Reshaping a nanobody for a greasy, charge-edged helical face of FlaF

A flat stretch of helices sets a binder an awkward chemical problem. The middle of this site is greasy, with isoleucine, leucine, valine and alanine side chains around a tryptophan, and it rewards side chains that hide nonpolar surface. Around that middle sit aspartates, a glutamate and an arginine, where a charge of the wrong sign is costly and a polar group needs a partner. A good binder must satisfy both zones at once.

The target is the flagellar biosynthesis regulator FlaF from Hyphomicrobiales, possibly one domain of it. The binder is a nanobody, a single antibody domain that makes contact largely through three loops, CDR1, CDR2 and CDR3. Nothing here was tested at the bench: the structures, and every effect on binding, are a model's predictions. Binder residues are numbered straight along the chain, not by an antibody scheme.

Target sequence: MYKLSYAEIMEGDLREARAREQIAIDHGIELMKRAEAEGGSSPQMSEALQYVQRLWVFFIENLTDPDNELAAPVKGDLISIGLWAIAEADRILADPSTGFAALIDVNKAIRDGLA
Starting nanobody sequence: QVQLVESGGGLVQPGGSLRLSCAASGFTFSGASMNWYRQVPGQGLEWVTSIFIGGFTFYADSVKGRFTVSRDNPKSTVSLQMNSLKPEDTGVYYCMALTDIYEIQQHWGQGTQVTVSS

Predicted complex (target, then binder):
């Protein structure tokens, strides 16, 4: 089981949580674009995909927290999108020819929705 | 037992249309994201589109505006309407369900062949 190592993010500035979520997603997109430009199975690919998986584990745990006040339909969609993102990252790790386009597009759409 | 069965593939000329269907059983369909992937021989699986539990959809850039995914929860089916087909759309199309809860489990159909050829 992957221990959530983002405790520092949660303890940081919760009043600015939306902005921190956008920054965290942008970082994941940047890592994926860099790995894509380098053309394959590399340490950068593994770093990008593990970061994206850890990010969505963190978001899902936050979305399932009873104190999370986001509307239930929105929580459901975000949780299911997050599960998809984690699974997609696993498939890219197993077969790099899958590519990053799907993950980049979905994470960008979610980042844009936070604005 | 989870089962996904794709249908509706076939041979079509460029510019034509096909409608794929995926019939699901053995799990709570309304609680799963439904996904379409395709495989061109000699290449990896390419994500085509996803439809999530609340109805949100995402499309690969290569199919945006030409393909439309939809789900019918009472009938436990997901459909893919493919318009303006191109030779590049040729491949085996797979339906995939991600079920919720505890462990992320991917369930795959056996695929349906789509061939776009002049």
């Amino acid at each position: 089981m992957y221990k959530l190592s983002y405790a520092e993010i949660m303890e940081g500035d919760l009043r600015e949580a939306r902005a921190r979520e956008q920054i965290a997603i942008d970082h994941g997109i940047e890592l994926m674009k860099r790995a894509e430009a380098e053309g394959g199975s590399s340490p950068q690919m593994s770093e990008a995909l593990q970061y994206v998986q850890r990010l969505w584990v963190f978001f899902i745990e936050n979305l399932t927290d009873p104190d999370n006040e986001l509307a239930a339909p929105v929580k459901g969609d975000l949780i299911s999108i997050g599960l998809w993102a984690i699974a997609e990252a696993d498939r890219i790790l197993a077969d790099p020819s899958t590519g990053f386009a799907a993950l980049i597009d979905v994470n960008k759409a979610i980042r844009d929705g936070l604005a | 037992q989870v089962q996904l069965v794709e249908s509706g593939g076939g041979l079509v000329q460029p510019g034509g249309s096909l409608r794929l269907s995926c019939a699901a059983s053995g799990f709570t369909f309304s609680g799963a994201s439904m996904n379409w992937y395709r495989q061109v021989p000699g290449q990896g699986l390419e994500w085509v589109t996803s439809i999530f539990i609340g109805g949100f959809t995402f499309y690969a850039d290569s199919v945006k505006g030409r393909f439309t995914v939809s789900r019918d929860n009472p009938k436990s089916t997901v459909s893919l309407q493919m318009n303006s087909l191109k030779p590049e759309d040729t491949g085996v199309y797979y339906c995939m369900a991600l079920t919720d809860i505890y462990e992320i489990q991917q369930h795959w159909g056996q695929g349906t062949q789509v061939t776009v050829s002049s």

In the starting model, CDR2 lay over the target's helices. The binder's F52 packed on the target's S80, I81 and W84, I53 on G76 and S80, and F58 on I81, V106 and A109, while the backbone of G54 hydrogen-bonded to D77. From CDR3, L98 packed on W84 and A87, I104 on L83 and I86, and Q106 on R91. N35 in CDR1 hydrogen-bonded to W84. Each mutant below was built on the working design, the best version so far.

Our model estimated that S50Y, F52S, I53L and G54Y together greatly diminished binding, so the starting nanobody remained the working design. All four positions are in CDR2. S50 had only grazed W84, whereas F52 and I53 had packed on the target and G54 had held D77 through its backbone. The model could not place the mutant reliably, so there were no new contacts to compare. One plausible reason is that S52 is small and polar where a large aromatic ring had covered I81 and W84, but the four mutations were not separated.

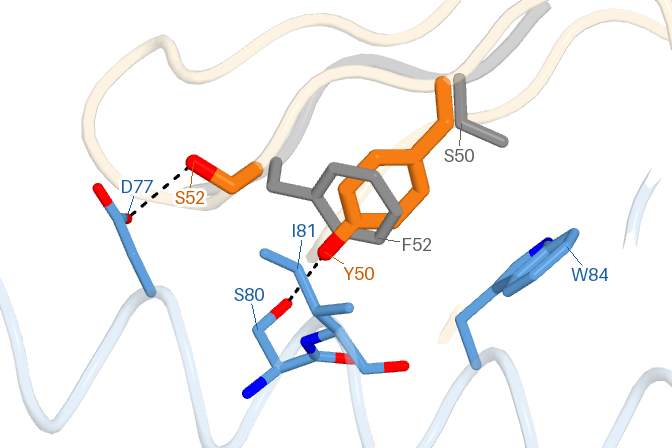
F52S and S50Y near the target's D77, S80, I81 and W84, with the old side chains in gray, the new ones in orange and the target's residues in blue. The close-ups each come from a single predicted structure, whose polar contacts are dashed; the text counts only contacts that most of the models share.

Should the binder carry S50I, F52R and G55R, its affinity for the target was predicted to fall steeply. The working design was unchanged. F52 was again the residue with the most to lose, since S50 only brushed W84 and G55 only brushed D77. No trustworthy arrangement of the complex emerged. R52 would bring a positive charge to a mostly nonpolar patch, which may have hurt, though either partner mutation could have contributed.

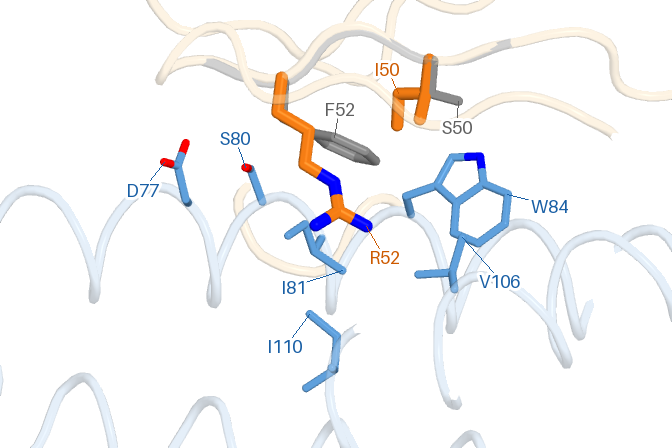
F52R and S50I, laid onto the earlier pose, near the target's D77, S80, I81, W84, V106 and I110.

Annotation for the binder: F52L with G55Y makes it bind the target much worse, by the model's prediction. The mutant was set aside. L52 is nonpolar, like the phenylalanine it replaced, but has no aromatic ring to lay against W84, and that may matter here. Y55 put a bulky side chain where glycine had none, close to D77. With no dependable pose, the model could not show which change did the damage.

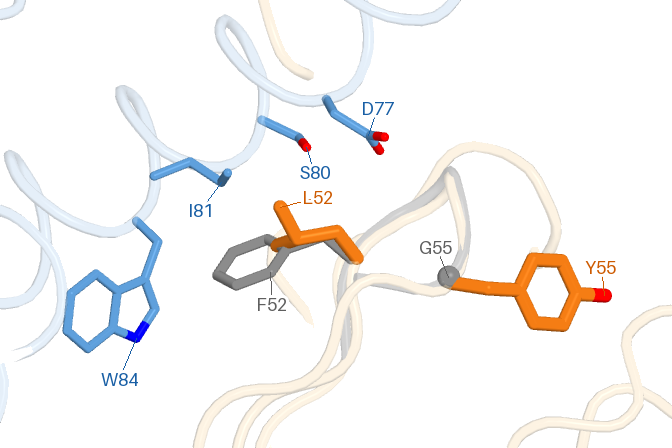
F52L and G55Y, laid onto the earlier pose, near the target's D77, S80, I81 and W84.

Our model estimated that D100A boosted binding, and the mutant became the working design. D100, in CDR3, had sat at the edge of contact with the target's L83. A100 packed on that leucine, and the binder's L98 now reached it too. The likely reason is polarity: a small nonpolar side chain suits a leucine better than a negatively charged one does. As the only mutation made, D100A can take the credit for this predicted gain.

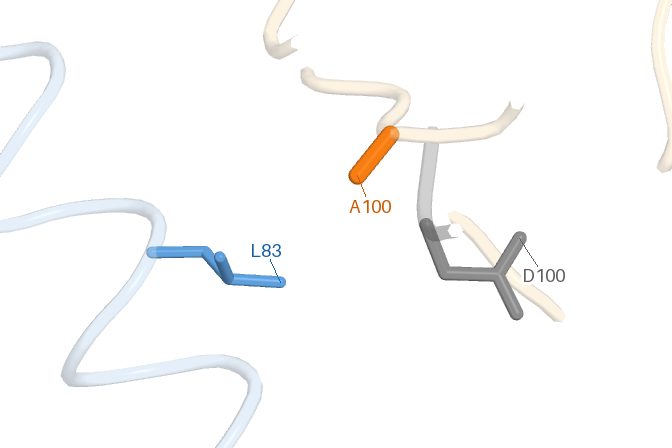
D100A beside the target's L83.

Should the binder carry F56K, Q105R and Q106T, its affinity for the target was predicted to rise. All three mutations were carried forward. F56, in CDR2, had packed on D77. K56 still did, and its backbone also hydrogen-bonded to that aspartate. A positive side chain beside a negative one is a reasonable explanation for the gain, though the trio was never split. R105, like Q105, made no steady contact. T106 gave up the packing on R91 and came only near A87. Elsewhere, N35 lost its hydrogen bond to W84 and L98 its packing on A87, while F52 gained packing on D77 and the backbone of I53 a hydrogen bond to S80.

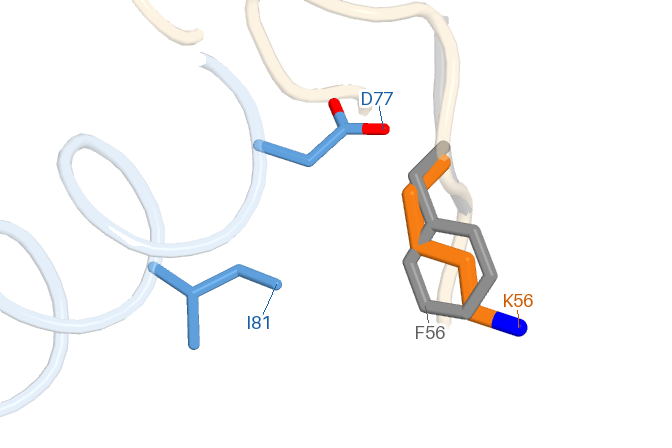
F56K near the target's D77 and I81.

Annotation for the binder: G55Y with L98P makes it bind the target no differently, as far as the model can tell. The working design therefore kept G55 and L98. P98 packed on L83 and W84 just as L98 had, perhaps because both side chains are nonpolar. Y55 lost the backbone hydrogen bond that G55 had made to D77 and found no steady contact of its own. Around them the contacts were reshuffled: N35 regained its hydrogen bond to W84 and I53 packed on D77, while F52 lost its packing on D77 and W47 its packing on V106.

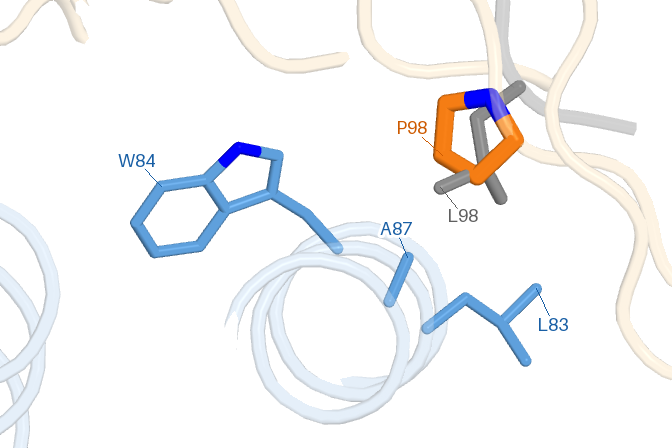
L98P near the target's L83, W84 and A87.

Our model estimated that K56R and F58N greatly diminished binding, and the working design stood. The nanobody also settled in a different pose. R56 formed salt bridges with the target's D26 and E30, but lay near the like charges of K33 and R111. N58 merely skirted D26 and R111, whereas F58 had packed on I81, V106 and A109. Polar asparagine is a poor match for that nonpolar patch, which may be why the original pose was lost, but the two mutations cannot be told apart.

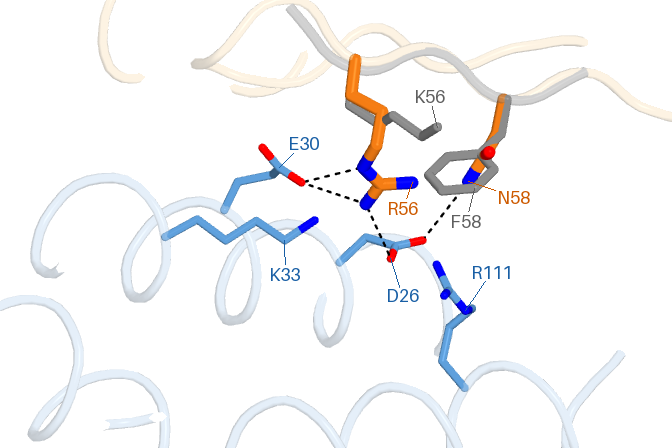
K56R and F58N in the new pose, with the old binder laid over it, near the target's D26, E30, K33 and R111.

Should the binder carry N35D, F52Y and G54S, its affinity for the target was predicted to fall heavily. None of the three was kept. N35 had been close to W84 without a firm contact, F52 had packed on D77, S80, I81 and W84, and the backbone of G54 had bonded to D77. The model offered no pose it could stand behind, so the contacts do not explain the loss. Y52 keeps the ring of F52 but adds a polar hydroxyl, possibly unwelcome among greasy neighbors.

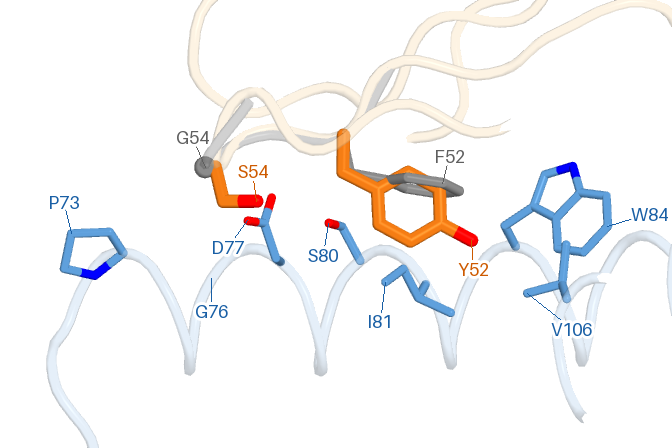
F52Y and G54S, laid onto the earlier pose, near the target's P73, G76, D77, S80, I81, W84 and V106.

Annotation for the binder: F58W with I104V makes it bind the target much worse, according to the model. The working design did not change. F58 had covered I81, V106 and A109, and I104 had packed on L83 and I86. Both replacements are nonpolar, so greasiness was not what changed. Size was: W58 is larger than phenylalanine and may have been too bulky, while V104 is slightly smaller than isoleucine. The model's uncertainty about the pose leaves the cause open.

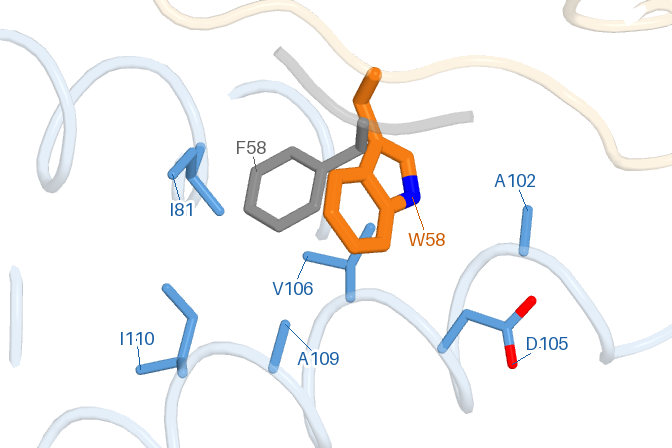
F58W near the target's I81, A102, D105, V106, A109 and I110.

Our model estimated that F58I and I104T boosted binding, and the pair entered the working design. I58 kept its packing on V106 and A109 but gave up I81. T104 barely met L83 and no longer packed on I86, and A100 lost its own packing on L83. Fewer contacts do not explain a gain. Perhaps the smaller, still nonpolar I58 fits its patch more comfortably than phenylalanine, but the pair was not tested apart.

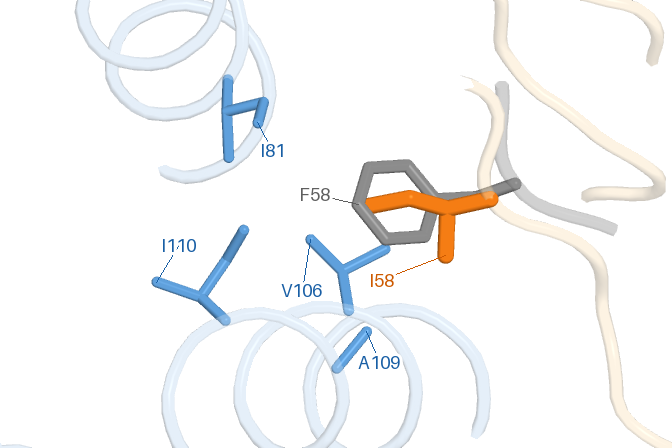
F58I near the target's I81, V106, A109 and I110.

Should the binder carry I53A and T106Q, its affinity for the target was predicted to fall. The pair was dropped. A53 still packed on G76, and its backbone still bonded to S80, but the packing on S80 was gone. Alanine's smaller side chain covers less surface, a likely part of the loss. Q106 recovered the packing on R91, N35 its hydrogen bond to W84, and L98 its packing on A87, yet the mutant as a whole still came out behind.

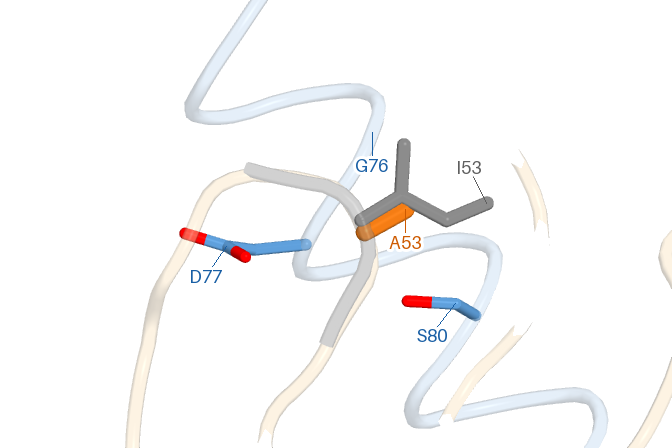
I53A near the target's G76, D77 and S80.

Annotation for the binder: N35F, F52L and G54S together make it bind the target much worse, in the model's estimate. The working design was retained. This time the contacts could be read, and several looked attractive: F35 packed on W84, S54 added a hydrogen bond to D77, and S33 formed one to S80. Against that, L52 held D77 and I81 but let go of S80 and W84, and Y37 lost its packing on R91. Losing the aromatic ring at 52 may have outweighed the new contacts, though three mutations were in play.

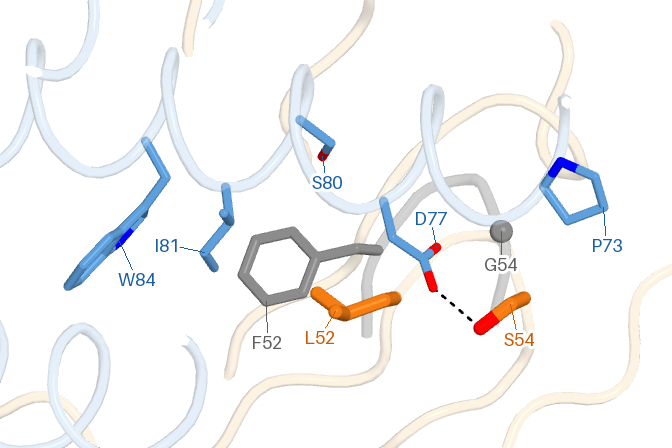
F52L and G54S near the target's P73, D77, S80, I81 and W84.

Our model estimated that S33A, I53V, G54Y and T104I boosted binding, and all four were taken into the working design. Y54 packed on P73 and G76 while its backbone kept the bond to D77. Its large side chain offers surface that glycine lacks, which may account for part of the gain. V53 packed on S80 and moved its backbone hydrogen bond from S80 to D77. I104 returned to L83 and I86, and N35 again bonded to W84. A33, like S33, only skimmed S80. F52 lost its packing on D77, and G55 its backbone bond there. The credit belongs to the group.

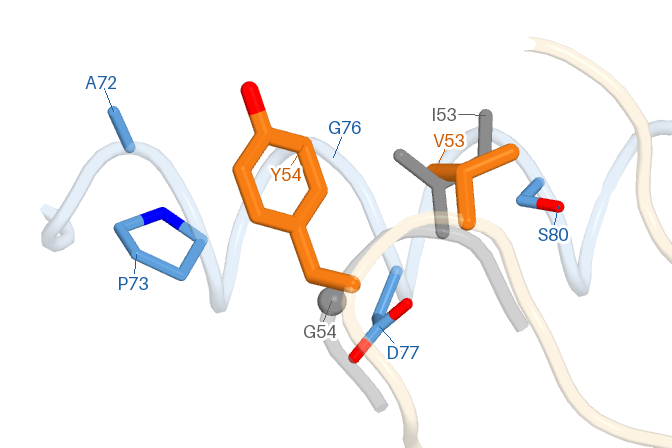
I53V and G54Y near the target's A72, P73, G76, D77 and S80.

Should the binder carry N35T and I104P, its affinity for the target was predicted to fall. The pair was not kept. T35 preserved the hydrogen bond to W84, but P104 scarcely reached L83 and lost I86. That thinner contact may have contributed, yet T104 had touched just as little in a mutant that improved, so it cannot be the whole story. Y37 also lost its hydrogen bond to W84, and D61 its backbone bond to D105.

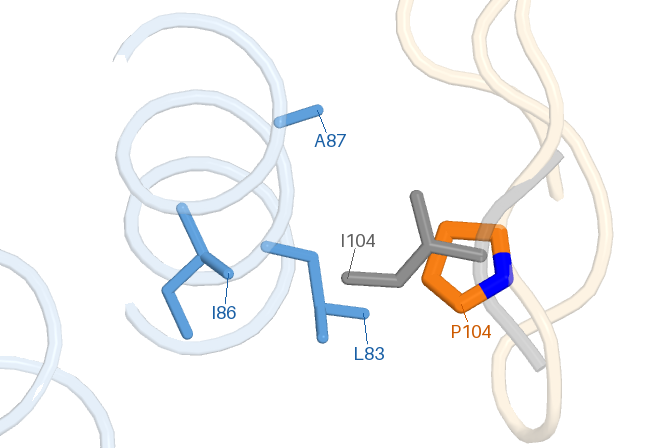
I104P near the target's L83, I86 and A87.

Annotation for the binder: L98F with I104G makes it bind the target much worse, the model predicted. The working design held. L98 had packed on L83 and W84, and I104 on L83 and I86. G104 has no side chain with which to cover those nonpolar residues, a likely weakness, while F98 is bulkier than leucine. The model lost confidence in the pose, so their shares in the loss are unknown.

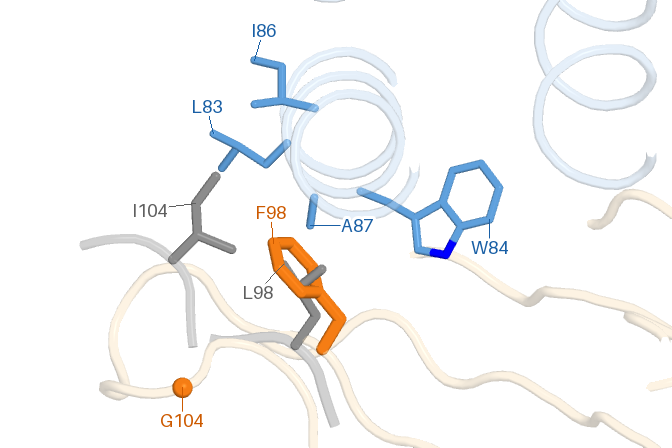
L98F and I104G near the target's L83, W84, I86 and A87.

Our model estimated that A33S, Y54D and I58L greatly diminished binding, and the mutant was rejected. Y54 had packed on P73 and G76, and I58 on I81, V106 and A109. D54 would set a negative charge near the target's D77, a probable source of repulsion. S33 had been present in earlier working designs, so it is a less likely culprit. L58 is as greasy as isoleucine but shaped differently. Again, no firm pose was available to settle the matter.

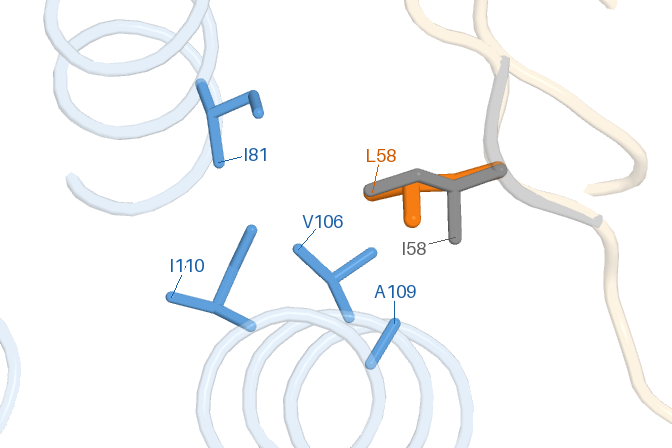
I58L, laid onto the earlier pose, near the target's I81, V106, A109 and I110.

The best design overall was therefore the mutant that brought in S33A, I53V, G54Y and T104I. Compared with the starting nanobody, it carries S33A, I53V, G54Y, F56K, F58I, D100A, Q105R and Q106T, with position 104 back to its original isoleucine. The model ranked it far ahead of the start and was confident of its interface.

Best design sequence: QVQLVESGGGLVQPGGSLRLSCAASGFTFSGAAMNWYRQVPGQGLEWVTSIFVYGKTIYADSVKGRFTVSRDNPKSTVSLQMNSLKPEDTGVYYCMALTAIYEIRTHWGQGTQVTVSS

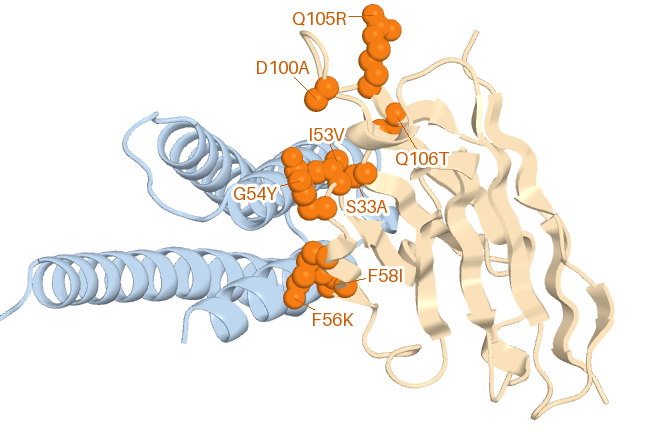
The whole complex of the best design, with the target in pale blue, the binder in pale orange and the side chains that differ from the start as orange spheres.

What does this face of FlaF want from a binder? The predictions favor a large aromatic side chain at 52, over I81 and W84. Serine, arginine, leucine and tyrosine there all appeared in mutants that fell far behind, so phenylalanine is the safest choice, although it was never changed alone. Position 58 favors a nonpolar side chain of moderate size against V106 and A109: phenylalanine and isoleucine both served, while tryptophan, asparagine and leucine appeared only in losing combinations.

Near D77, the predictions favor lysine at 56 and a backbone hydrogen bond from 54. Tyrosine at 54 belongs to the best design, though it also appeared in a failed combination, so its value may depend on its neighbors. Serine and aspartate at 54 occurred only in losing groups, and a negative charge there is best avoided. At 53, isoleucine and valine worked, while the smaller alanine came with a loss.

In CDR3, alanine at 100 is the clearest lesson, because it was tested alone. Leucine suits 98, with proline apparently tolerated. Isoleucine at 104 covers L83 and I86, but threonine was also accepted in an improved design, so that contact seems helpful rather than essential. The same holds for packing on R91 from 106, which the best design does without. N35 is worth keeping for its hydrogen bond to W84, since its replacements came only in losing groups. Overall, the predictions favor well-fitted nonpolar side chains over the middle, positive charge beside D77, and no polar or charged intruders in the greasy patch.